# Design review: an antibody Fv against a cyanobacterial FHA domain

The starting design is an antibody Fv that sits mainly on loops of an FHA domain-containing protein from Cyanophyceae. Its heavy chain (HC) and light chain (LC) are each numbered sequentially, without an antibody numbering scheme. Nothing here is measured: all structures and effects on binding are computed.

Target: MSQPTQPDSVTQLQAHQPRLVHVRTGTVVQIPRHQNVLLMGKPNDHLPPDINVAVFPDADVVSRIHARLVVQDAQLAIEDMGSTNGTYVNGQRLRPGERCSLQVGDWIALGKEDKVTFLLQQE

Starting design: VH: EVQLVESGGGLVQPGGSLRLSCAASGFTLSNAYMHWVRQSPGKGLEWVARILPAIGSTRYADSVKGRFTISADTSKNTAYLQMNSLRAEDTAIYYCSREQGGSPDGFNYWGQGTLVTVSS VL: DIQMTQSPILLSASVGDRVTITCRASQDIDNFLAWYQQRTNGSPRLLIYSASNLQSGVPSRFSGSRSGTDFTLTISSLQPEDIADYYCQQMDSSPFTFGAGTKVEIK

Modelled complex:
Amino acid sequence: MSQPTQPDSVTQLQAHQPRLVHVRTGTVVQIPRHQNVLLMGKPNDHLPPDINVAVFPDADVVSRIHARLVVQDAQLAIEDMGSTNGTYVNGQRLRPGERCSLQVGDWIALGKEDKVTFLLQQE
Amino acid sequence: EVQLVESGGGLVQPGGSLRLSCAASGFTLSNAYMHWVRQSPGKGLEWVARILPAIGSTRYADSVKGRFTISADTSKNTAYLQMNSLRAEDTAIYYCSREQGGSPDGFNYWGQGTLVTVSS
Amino acid sequence: DIQMTQSPILLSASVGDRVTITCRASQDIDNFLAWYQQRTNGSPRLLIYSASNLQSGVPSRFSGSRSGTDFTLTISSLQPEDIADYYCQQMDSSPFTFGAGTKVEIK
């Protein structure tokens, strides 16, 4: 059919991993397959981010410890970590303690006014 | 050689409608914030609306909210401003402008402007 | 809404003078501030972005600075071609408001 298959001894399930694309620059941020929790933010002395957003334009709206991406089985979700300017999914600000499930096509903004925004895509 | 060319301005009666177009060349519209800004003799520059076409996110000034709609057609590399229920105070030169994607805040390209006159 | 209080409204200076224009934001806007020049019958032109960064192609006599919520545009030595209206704009939060403008003229 459209894709070759291998014998049952080979695991090919990870060929379609989700990824984040920074909307304004087109930069792709891979989501590691073996991490269940990924911290998003800016470099600091205590809890360095797994996804360093300081490299993107307008990162001043982003807290050093801003959000975390939670990977469980086939589920991807995001939580705000007490950020100053909030975490937004499809334009809706997350409430304190809210874990928001994500689907391909969703977009995540760290901070206000869409300044640092990622689109969730499937590879 | 980024260029922005506005069109669609003209004379219209109060309560009428107009659609402004902003044809962009030299860059891909989907990655840019596109803005409309208007200018009248008594008010200086007034920000009107913004769109980020890649995700369809929009923002509006309170003075136009509910009456104006910003949109984009990425296949035509064109942004639009649909203006309904026009009032005399909407009379202005309307500029489209680009806030550079991948770079900091600031409208680094502006069109020449198109005049909208709302008068009975 | 964030108010941008720009001063002075009118500035008369001689060629070669150092000219300063100020904008005060009604709340913290970080560095999300731009400065524009608009000559008679022209479109606005970006001079300074992110409070202090000089836009490509803008003469080095233009500079921007920030102190808290106070922002300053400086022209180190005014030239005849700098006669224009000048505007600040905050890009921190919508509505992305402009200052009222400063007309610079030669006396």
């Amino acid at each position: 059919m459209s894709q070759p298959t291998q014998p049952d001894s080979v695991t090919q399930l990870q060929a379609h991993q989700p990824r984040l694309v920074h909307v304004r620059t087109g930069t792709v941020v891979q989501i590691p397959r073996h991490q269940n929790v990924l911290l998003m933010g800016k470099p600091n002395d205590h809890l360095p981010p797994d996804i360093n957003v300081a490299v993107f334009p307008d990162a001043d709206v982003v807290s050093r410890i801003h959000a975390r991406l939670v990977v469980q089985d086939a589920q991807l979700a995001i939580e705000d970590m007490g950020s100053t300017n909030g975490t937004y999914v499809n334009g809706q600000r997350l409430r304190p303690g809210e874990r928001c499930s994500l689907q391909v096509g969703d977009w995540i903004a760290l901070g206000k006014e869409d300044k640092v925004t990622f689109l969730l895509q499937q590879e | 050689e980024v260029q922005l060319v506005e069109s669609g301005g003209g004379l219209v009666q109060p309560g009428g409608s107009l659609r402004l177009s902003c044809a962009a060349s030299g860059f891909t519209l989907s990655n840019a914030y596109m803005h409309w800004v208007r200018q009248s003799p008594g008010k200086g520059l007034e920000w009107v609306a913004r769109i980020l076409p890649a995700i369809g996110s929009t923002r509006y000034a309170d003075s136009v909210k509910g009456r104006f709609t910003i949109s984009a057609d990425t296949s035509k590399n064109t942004a639009y401003l649909q203006m309904n229920s026009l009032r005399a105070e909407d009379t202005a030169i309307y500029y489209c402008s680009r806030e550079q994607g991948g770079s900091p805040d600031g409208f680094n390209y502006w069109g020449q402007g198109t005049l909208v006159t709302v008068s009975s | 809404d964030i108010q941008m209080t720009q001063s002075p409204i009118l500035l008369s200076a001689s060629v070669g003078d150092r000219v300063t224009i100020t904008c005060r934001a009604s709340q913290d806007i970080d560095n999300f501030l731009a400065w524009y020049q608009q000559r008679t019958n022209g479109s606005p032109r970006l001079l300074i972005y992110s409070a202090s960064n000089l836009q490509s192609g803008v003469p080095s006599r233009f500079s921007g600075s920030r102190s808290g919520t106070d922002f300053t545009l400086t022209i180190s030595s005014l030239q005849p071609e700098d006669i224009a209206d000048y505007y600040c704009q905050q890009m921190d939060s919508s509505p992305f408001t402009f200052g009222a403008g400063t007309k610079v003229e030669i006396k």

Both chains converge on the target's Lys112–Glu113–Asp114–Lys115 loop. The HC also reaches target Val23, Arg24 and Trp107, while the LC covers target Asp58, Asp60 and Val61.

## 1. LC p.Phe32Tyr

LC Phe32, in CDR-L1, packs against target Asp58, Asp60, Val61 and Lys115. In complex with the target, the tyrosine mutant is predicted to be about affinity-neutral, so the starting design remains the current lead.

Tyrosine keeps Val61 and Lys115 but leaves both aspartates, and HC Glu99 loses its salt bridge to target Arg24. The retained ring may be what matters, though the contacts do not explain why those losses cost so little.

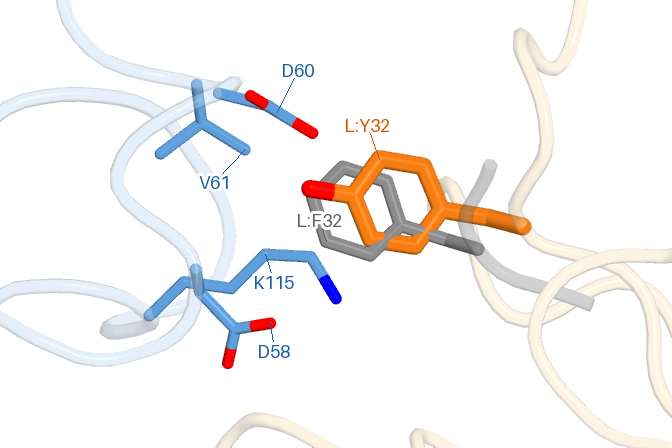
LC p.Phe32Tyr beside target Asp58, Asp60, Val61 and Lys115, with the old side chain gray, the new one orange and target residues blue. Throughout, dashed lines are the polar contacts of just the one model drawn; the description keeps to bonds found in a majority of the models.

## 2. HC p.Gly102Asp

HC Gly102, in CDR-H3, only grazes target Arg24, Thr25 and Pro57. Aspartate here seems to help predicted binding, and the mutant becomes the current lead.

Asp102 makes no lasting target contact. However, HC Pro104 now packs against target Pro57, while LC Phe32 lets go of target Asp60. Replacing a flexible glycine may settle the loop into a more useful shape.

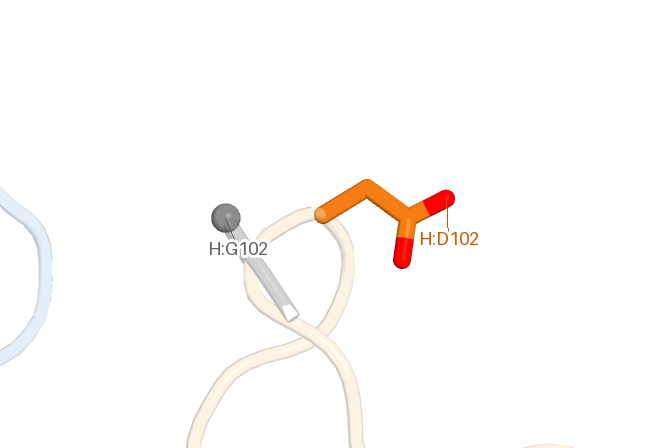
HC p.Gly102Asp, with the old binder laid onto the new pose and no target residue near enough to draw.

## 3. HC p.Arg59Asn

HC Arg59, in CDR-H2, forms salt bridges with target Glu113 and Asp114. Per the model, asparagine probably lowers affinity sharply, and it is not kept.

Asn59 manages only a hydrogen bond to Glu113. A short, neutral amide is likely a poor substitute for a long cation serving both carboxylates.

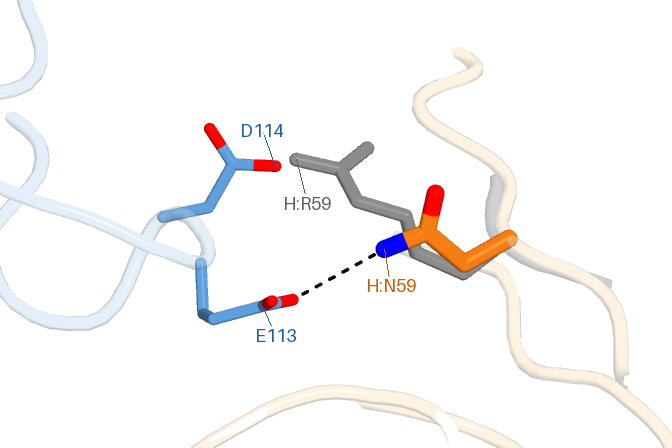
HC p.Arg59Asn beside target Glu113 and Asp114.

## 4. LC p.Ser94Asp

LC Ser94, in CDR-L3, hydrogen-bonds to target Glu113 through both backbone and side chain. The aspartate mutant is strongly affinity-reducing in the prediction, leaving the current lead unchanged.

No reliable pose emerges, so its contacts are unknown. Swapping a hydroxyl donor for a carboxylate next to Glu113 plausibly turns attraction into repulsion.

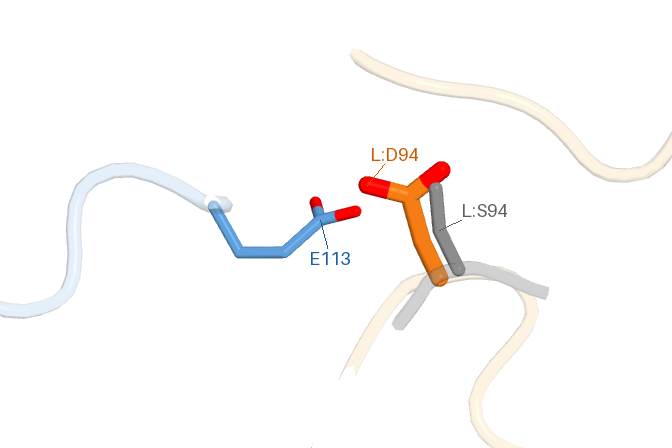
LC p.Ser94Asp laid onto the earlier design's pose, beside target Glu113.

## 5. HC p.Asp105Tyr

In the current lead, HC Asp105 of CDR-H3 forms a salt bridge with target Lys115 and lies near the like-charged target Asp58. Tyrosine seems to hurt modelled binding badly and is dropped.

The complex cannot be placed with confidence. Losing the lysine pairing and adding a bulky ring probably outweigh any relief from repulsion.

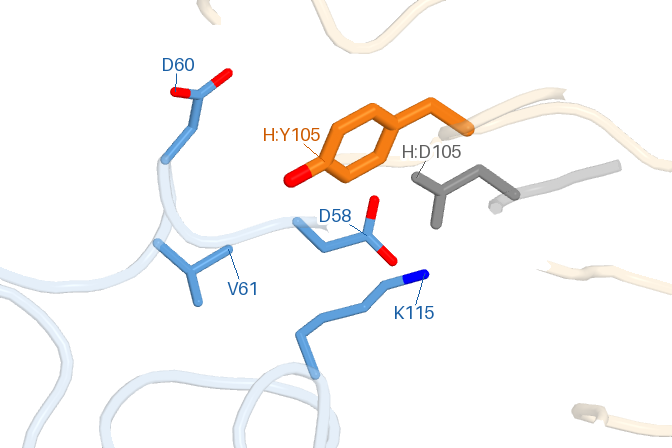
HC p.Asp105Tyr among target Asp58, Asp60, Val61 and Lys115.

## 6. HC p.Ser57Arg

HC Ser57, in CDR-H2, rests against target Trp107 and hydrogen-bonds to target Asp114. The model suggests that arginine lowers affinity, so serine stays.

Arg57 packs on both residues and gains a salt bridge to Asp114, so the contacts alone do not explain the decline. HC Arg50 and Arg59 already engage that aspartate, and another cation may crowd them.

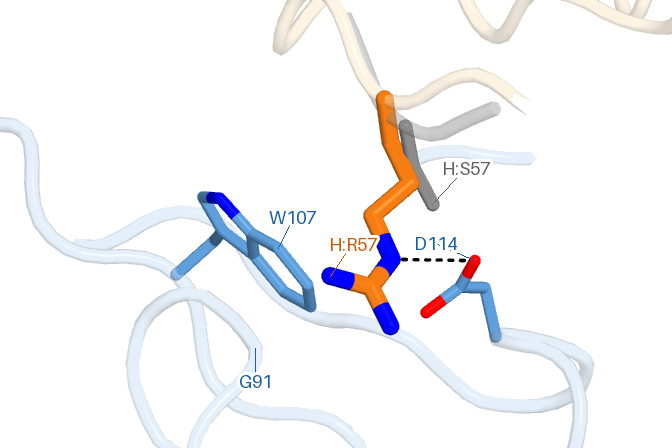
HC p.Ser57Arg with target Gly91, Trp107 and Asp114.

## 7. LC p.Ser94Val

This substitution revisits LC Ser94 and its backbone and side-chain hydrogen bonds to target Glu113. The valine mutant is computed to be affinity-reducing and is not adopted.

Val94 keeps the backbone bond and packs against Glu113, but loses the side-chain bond. Both replacements suggest that the hydroxyl matters, with aspartate's charge likely adding a further penalty.

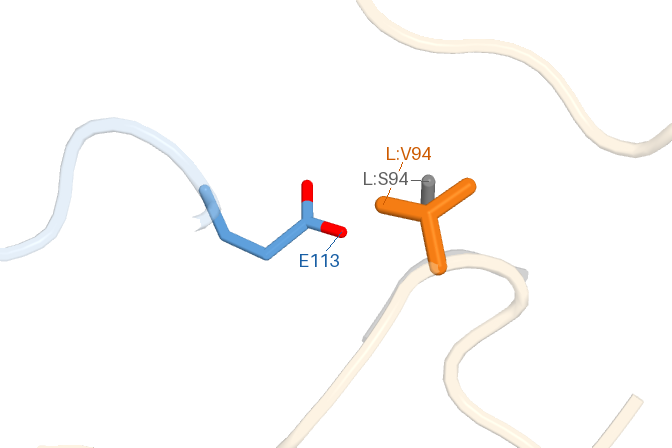
LC p.Ser94Val beside target Glu113.

## 8. HC p.Ala54Asn

HC Ala54, in CDR-H2, just brushes target Val23. Asparagine seems not to matter for predicted binding, and the current lead stands.

Asn54 is equally peripheral, which probably explains why a larger, polar side chain is tolerated.

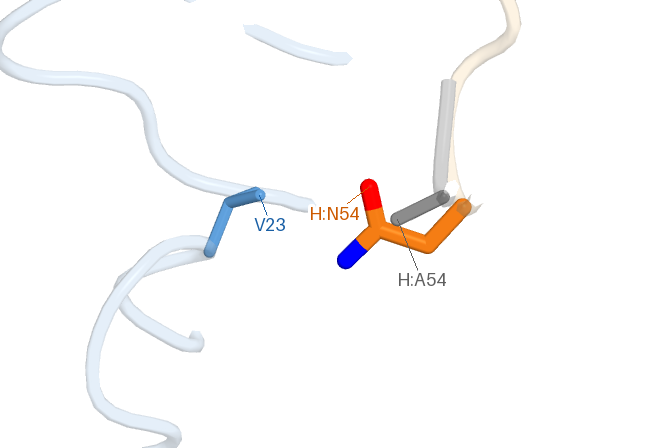
HC p.Ala54Asn near target Val23.

## 9. HC p.Phe107Ala

HC Phe107, in CDR-H3, has no persistent contact with the target. Per the model, alanine probably boosts affinity, and it joins HC Asp102 in the current lead.

Ala107 also stays clear of the target. Elsewhere, HC Ile55 gains packing on target Asp114, and HC Ser57 loses it on target Trp107. Removing the ring may let the binder's loops resettle, but the contacts offer no clear cause.

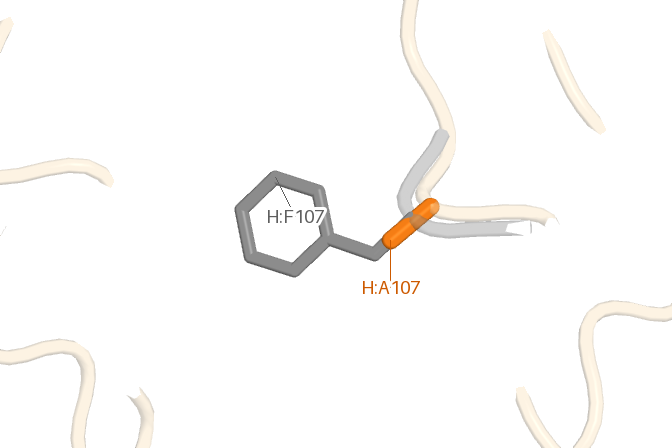
HC p.Phe107Ala, with no target residue close enough to draw.

## 10. HC p.Glu99Arg

HC Glu99, in CDR-H3, pairs with target Arg24 while lying close to the acidic target Asp58. The arginine mutant is predicted to be severely affinity-reducing and is set aside.

The pose shifts, and Arg99 finds no stable partner. HC Leu52 leaves target Val23, HC Pro104 leaves target Pro57, and HC Asp105 moves away from Asp58. The reversed charge likely repels Arg24, dislodging this side of the interface.

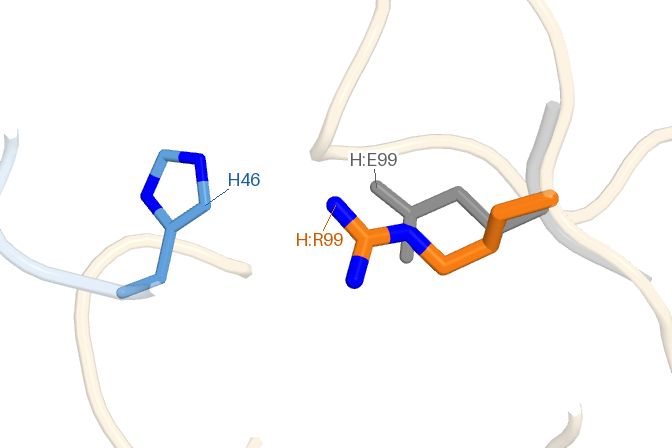
HC p.Glu99Arg near target His46, with the old binder laid onto the new pose.

## 11. HC p.Ile55Lys

HC Ile55, in CDR-H2, packs against target Trp107 and Asp114. Lysine seems to do major harm to predicted binding, so isoleucine is retained.

The model finds no dependable pose. The tryptophan surface probably suits a compact hydrophobic group better than a flexible cation, even with an aspartate nearby.

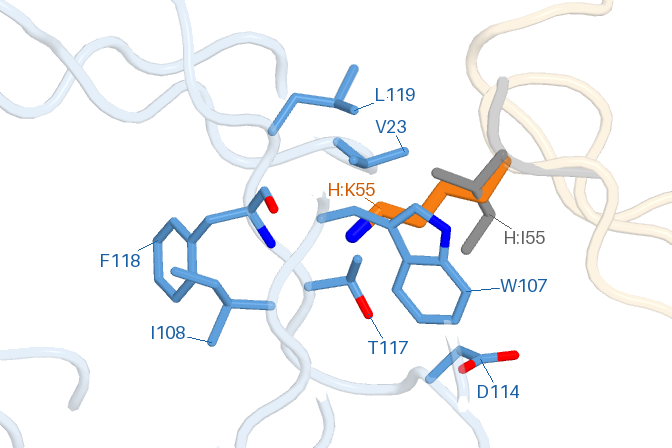
HC p.Ile55Lys laid onto the earlier design's pose, with target Val23, Trp107, Ile108, Asp114, Thr117, Phe118 and Leu119.

## 12. HC p.Pro104Glu

HC Pro104, in CDR-H3, lies against target Pro57. According to the model, glutamate probably lowers affinity greatly, and the current lead is unchanged.

The binding pose becomes uncertain. Glutamate may loosen the loop, forfeit the ring-to-ring packing and bring negative charge toward target Asp58; this mutant cannot separate those effects.

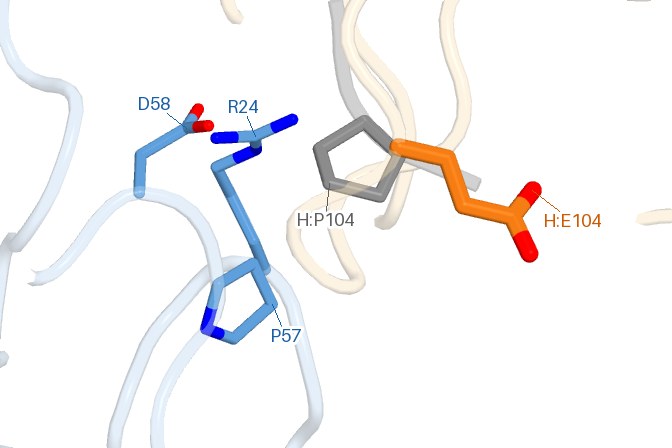
HC p.Pro104Glu laid onto the earlier design's pose, with target Arg24, Pro57 and Asp58.

## 13. HC p.Arg50Asn

HC Arg50, in CDR-H2, hydrogen-bonds to the backbone of target Glu113 and forms a salt bridge with target Asp114. The asparagine mutant is expected to be affinity-reducing and is not carried forward.

Asn50 holds neither contact, presumably because it lacks the reach and charge. New packing of HC Arg59 on Glu113 and HC Pro104 on target Asp58 apparently does not compensate.

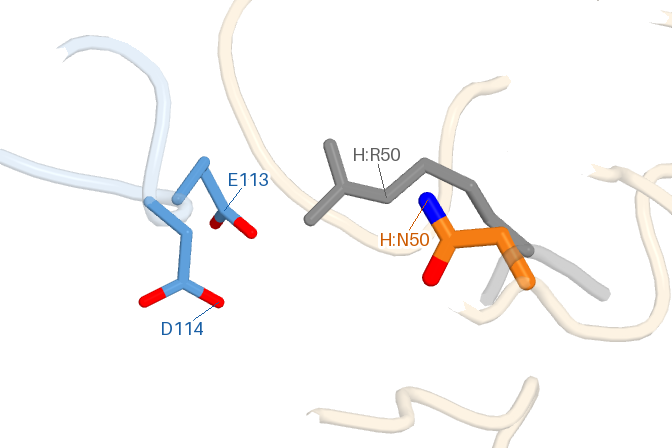
HC p.Arg50Asn beside target Glu113 and Asp114.

## 14. HC p.Tyr33Phe

HC Tyr33, in CDR-H1, packs on target Arg24 and hydrogen-bonds to the backbone of target Glu113, Asp114 and Lys115. Phenylalanine seems to help predicted binding, and this mutant becomes the current lead.

Phe33 gives up those hydrogen bonds, keeps Arg24 and packs on Asp114, while HC Ser57 regains target Trp107. The hydroxyl's bonds may not have repaid the cost of burying it, so that a plain ring fits better.

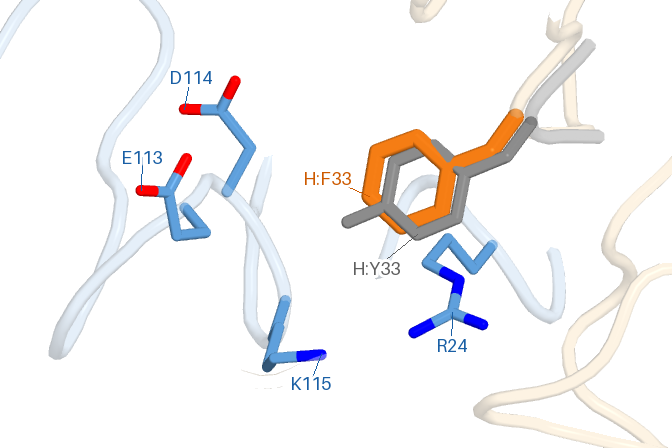
HC p.Tyr33Phe with target Arg24, Glu113, Asp114 and Lys115.

## The resulting design

The best design overall is HC p.Tyr33Phe + p.Gly102Asp + p.Phe107Ala, with the LC unchanged. It is predicted to bind far better than the starting design, and its interface is modelled with confidence.

Final design: VH: EVQLVESGGGLVQPGGSLRLSCAASGFTLSNAFMHWVRQSPGKGLEWVARILPAIGSTRYADSVKGRFTISADTSKNTAYLQMNSLRAEDTAIYYCSREQGDSPDGANYWGQGTLVTVSS VL: DIQMTQSPILLSASVGDRVTITCRASQDIDNFLAWYQQRTNGSPRLLIYSASNLQSGVPSRFSGSRSGTDFTLTISSLQPEDIADYYCQQMDSSPFTFGAGTKVEIK

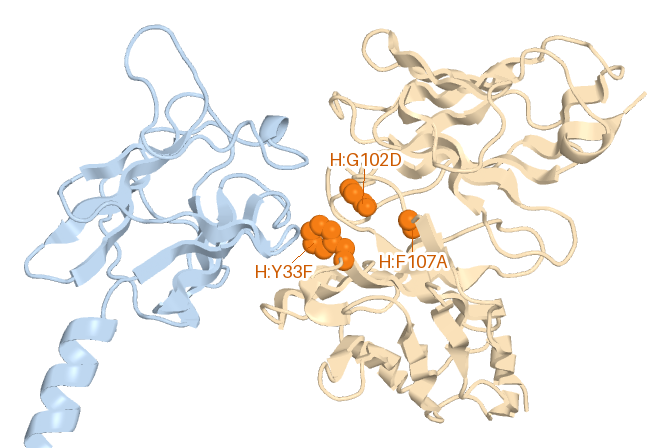
The whole final complex, with the target pale blue, the binder pale orange and side chains that differ from the start as orange spheres.

## What this target wants

The predictions favor matching the target's charged loops residue by residue. Target Glu113 and Asp114 are best served by arginines at HC 50 and 59 and small hydroxyl side chains at HC 57 and LC 94. Target Arg24 and Lys115 call for acids at HC 99 and 105, despite the nearby target Asp58. LC Asp92 pairs with target Lys112, though that position is untested.

Around these charges, the model prefers nonpolar packing: HC Phe33 on target Arg24 and Asp114, HC Ile55 on target Trp107 and Thr117, and HC Pro104 on target Pro57. Either phenylalanine or tyrosine serves at LC 32, and HC 54 tolerates asparagine. Aspartate at HC 102 and alanine at HC 107 are favored without steady target contact, probably through loop shape.

The predictions argue against replacing the paired arginines with short amides, placing an acid at LC 94 or HC 104, putting a bulky ring at HC 105, or introducing a cation at HC 55, 57 or 99.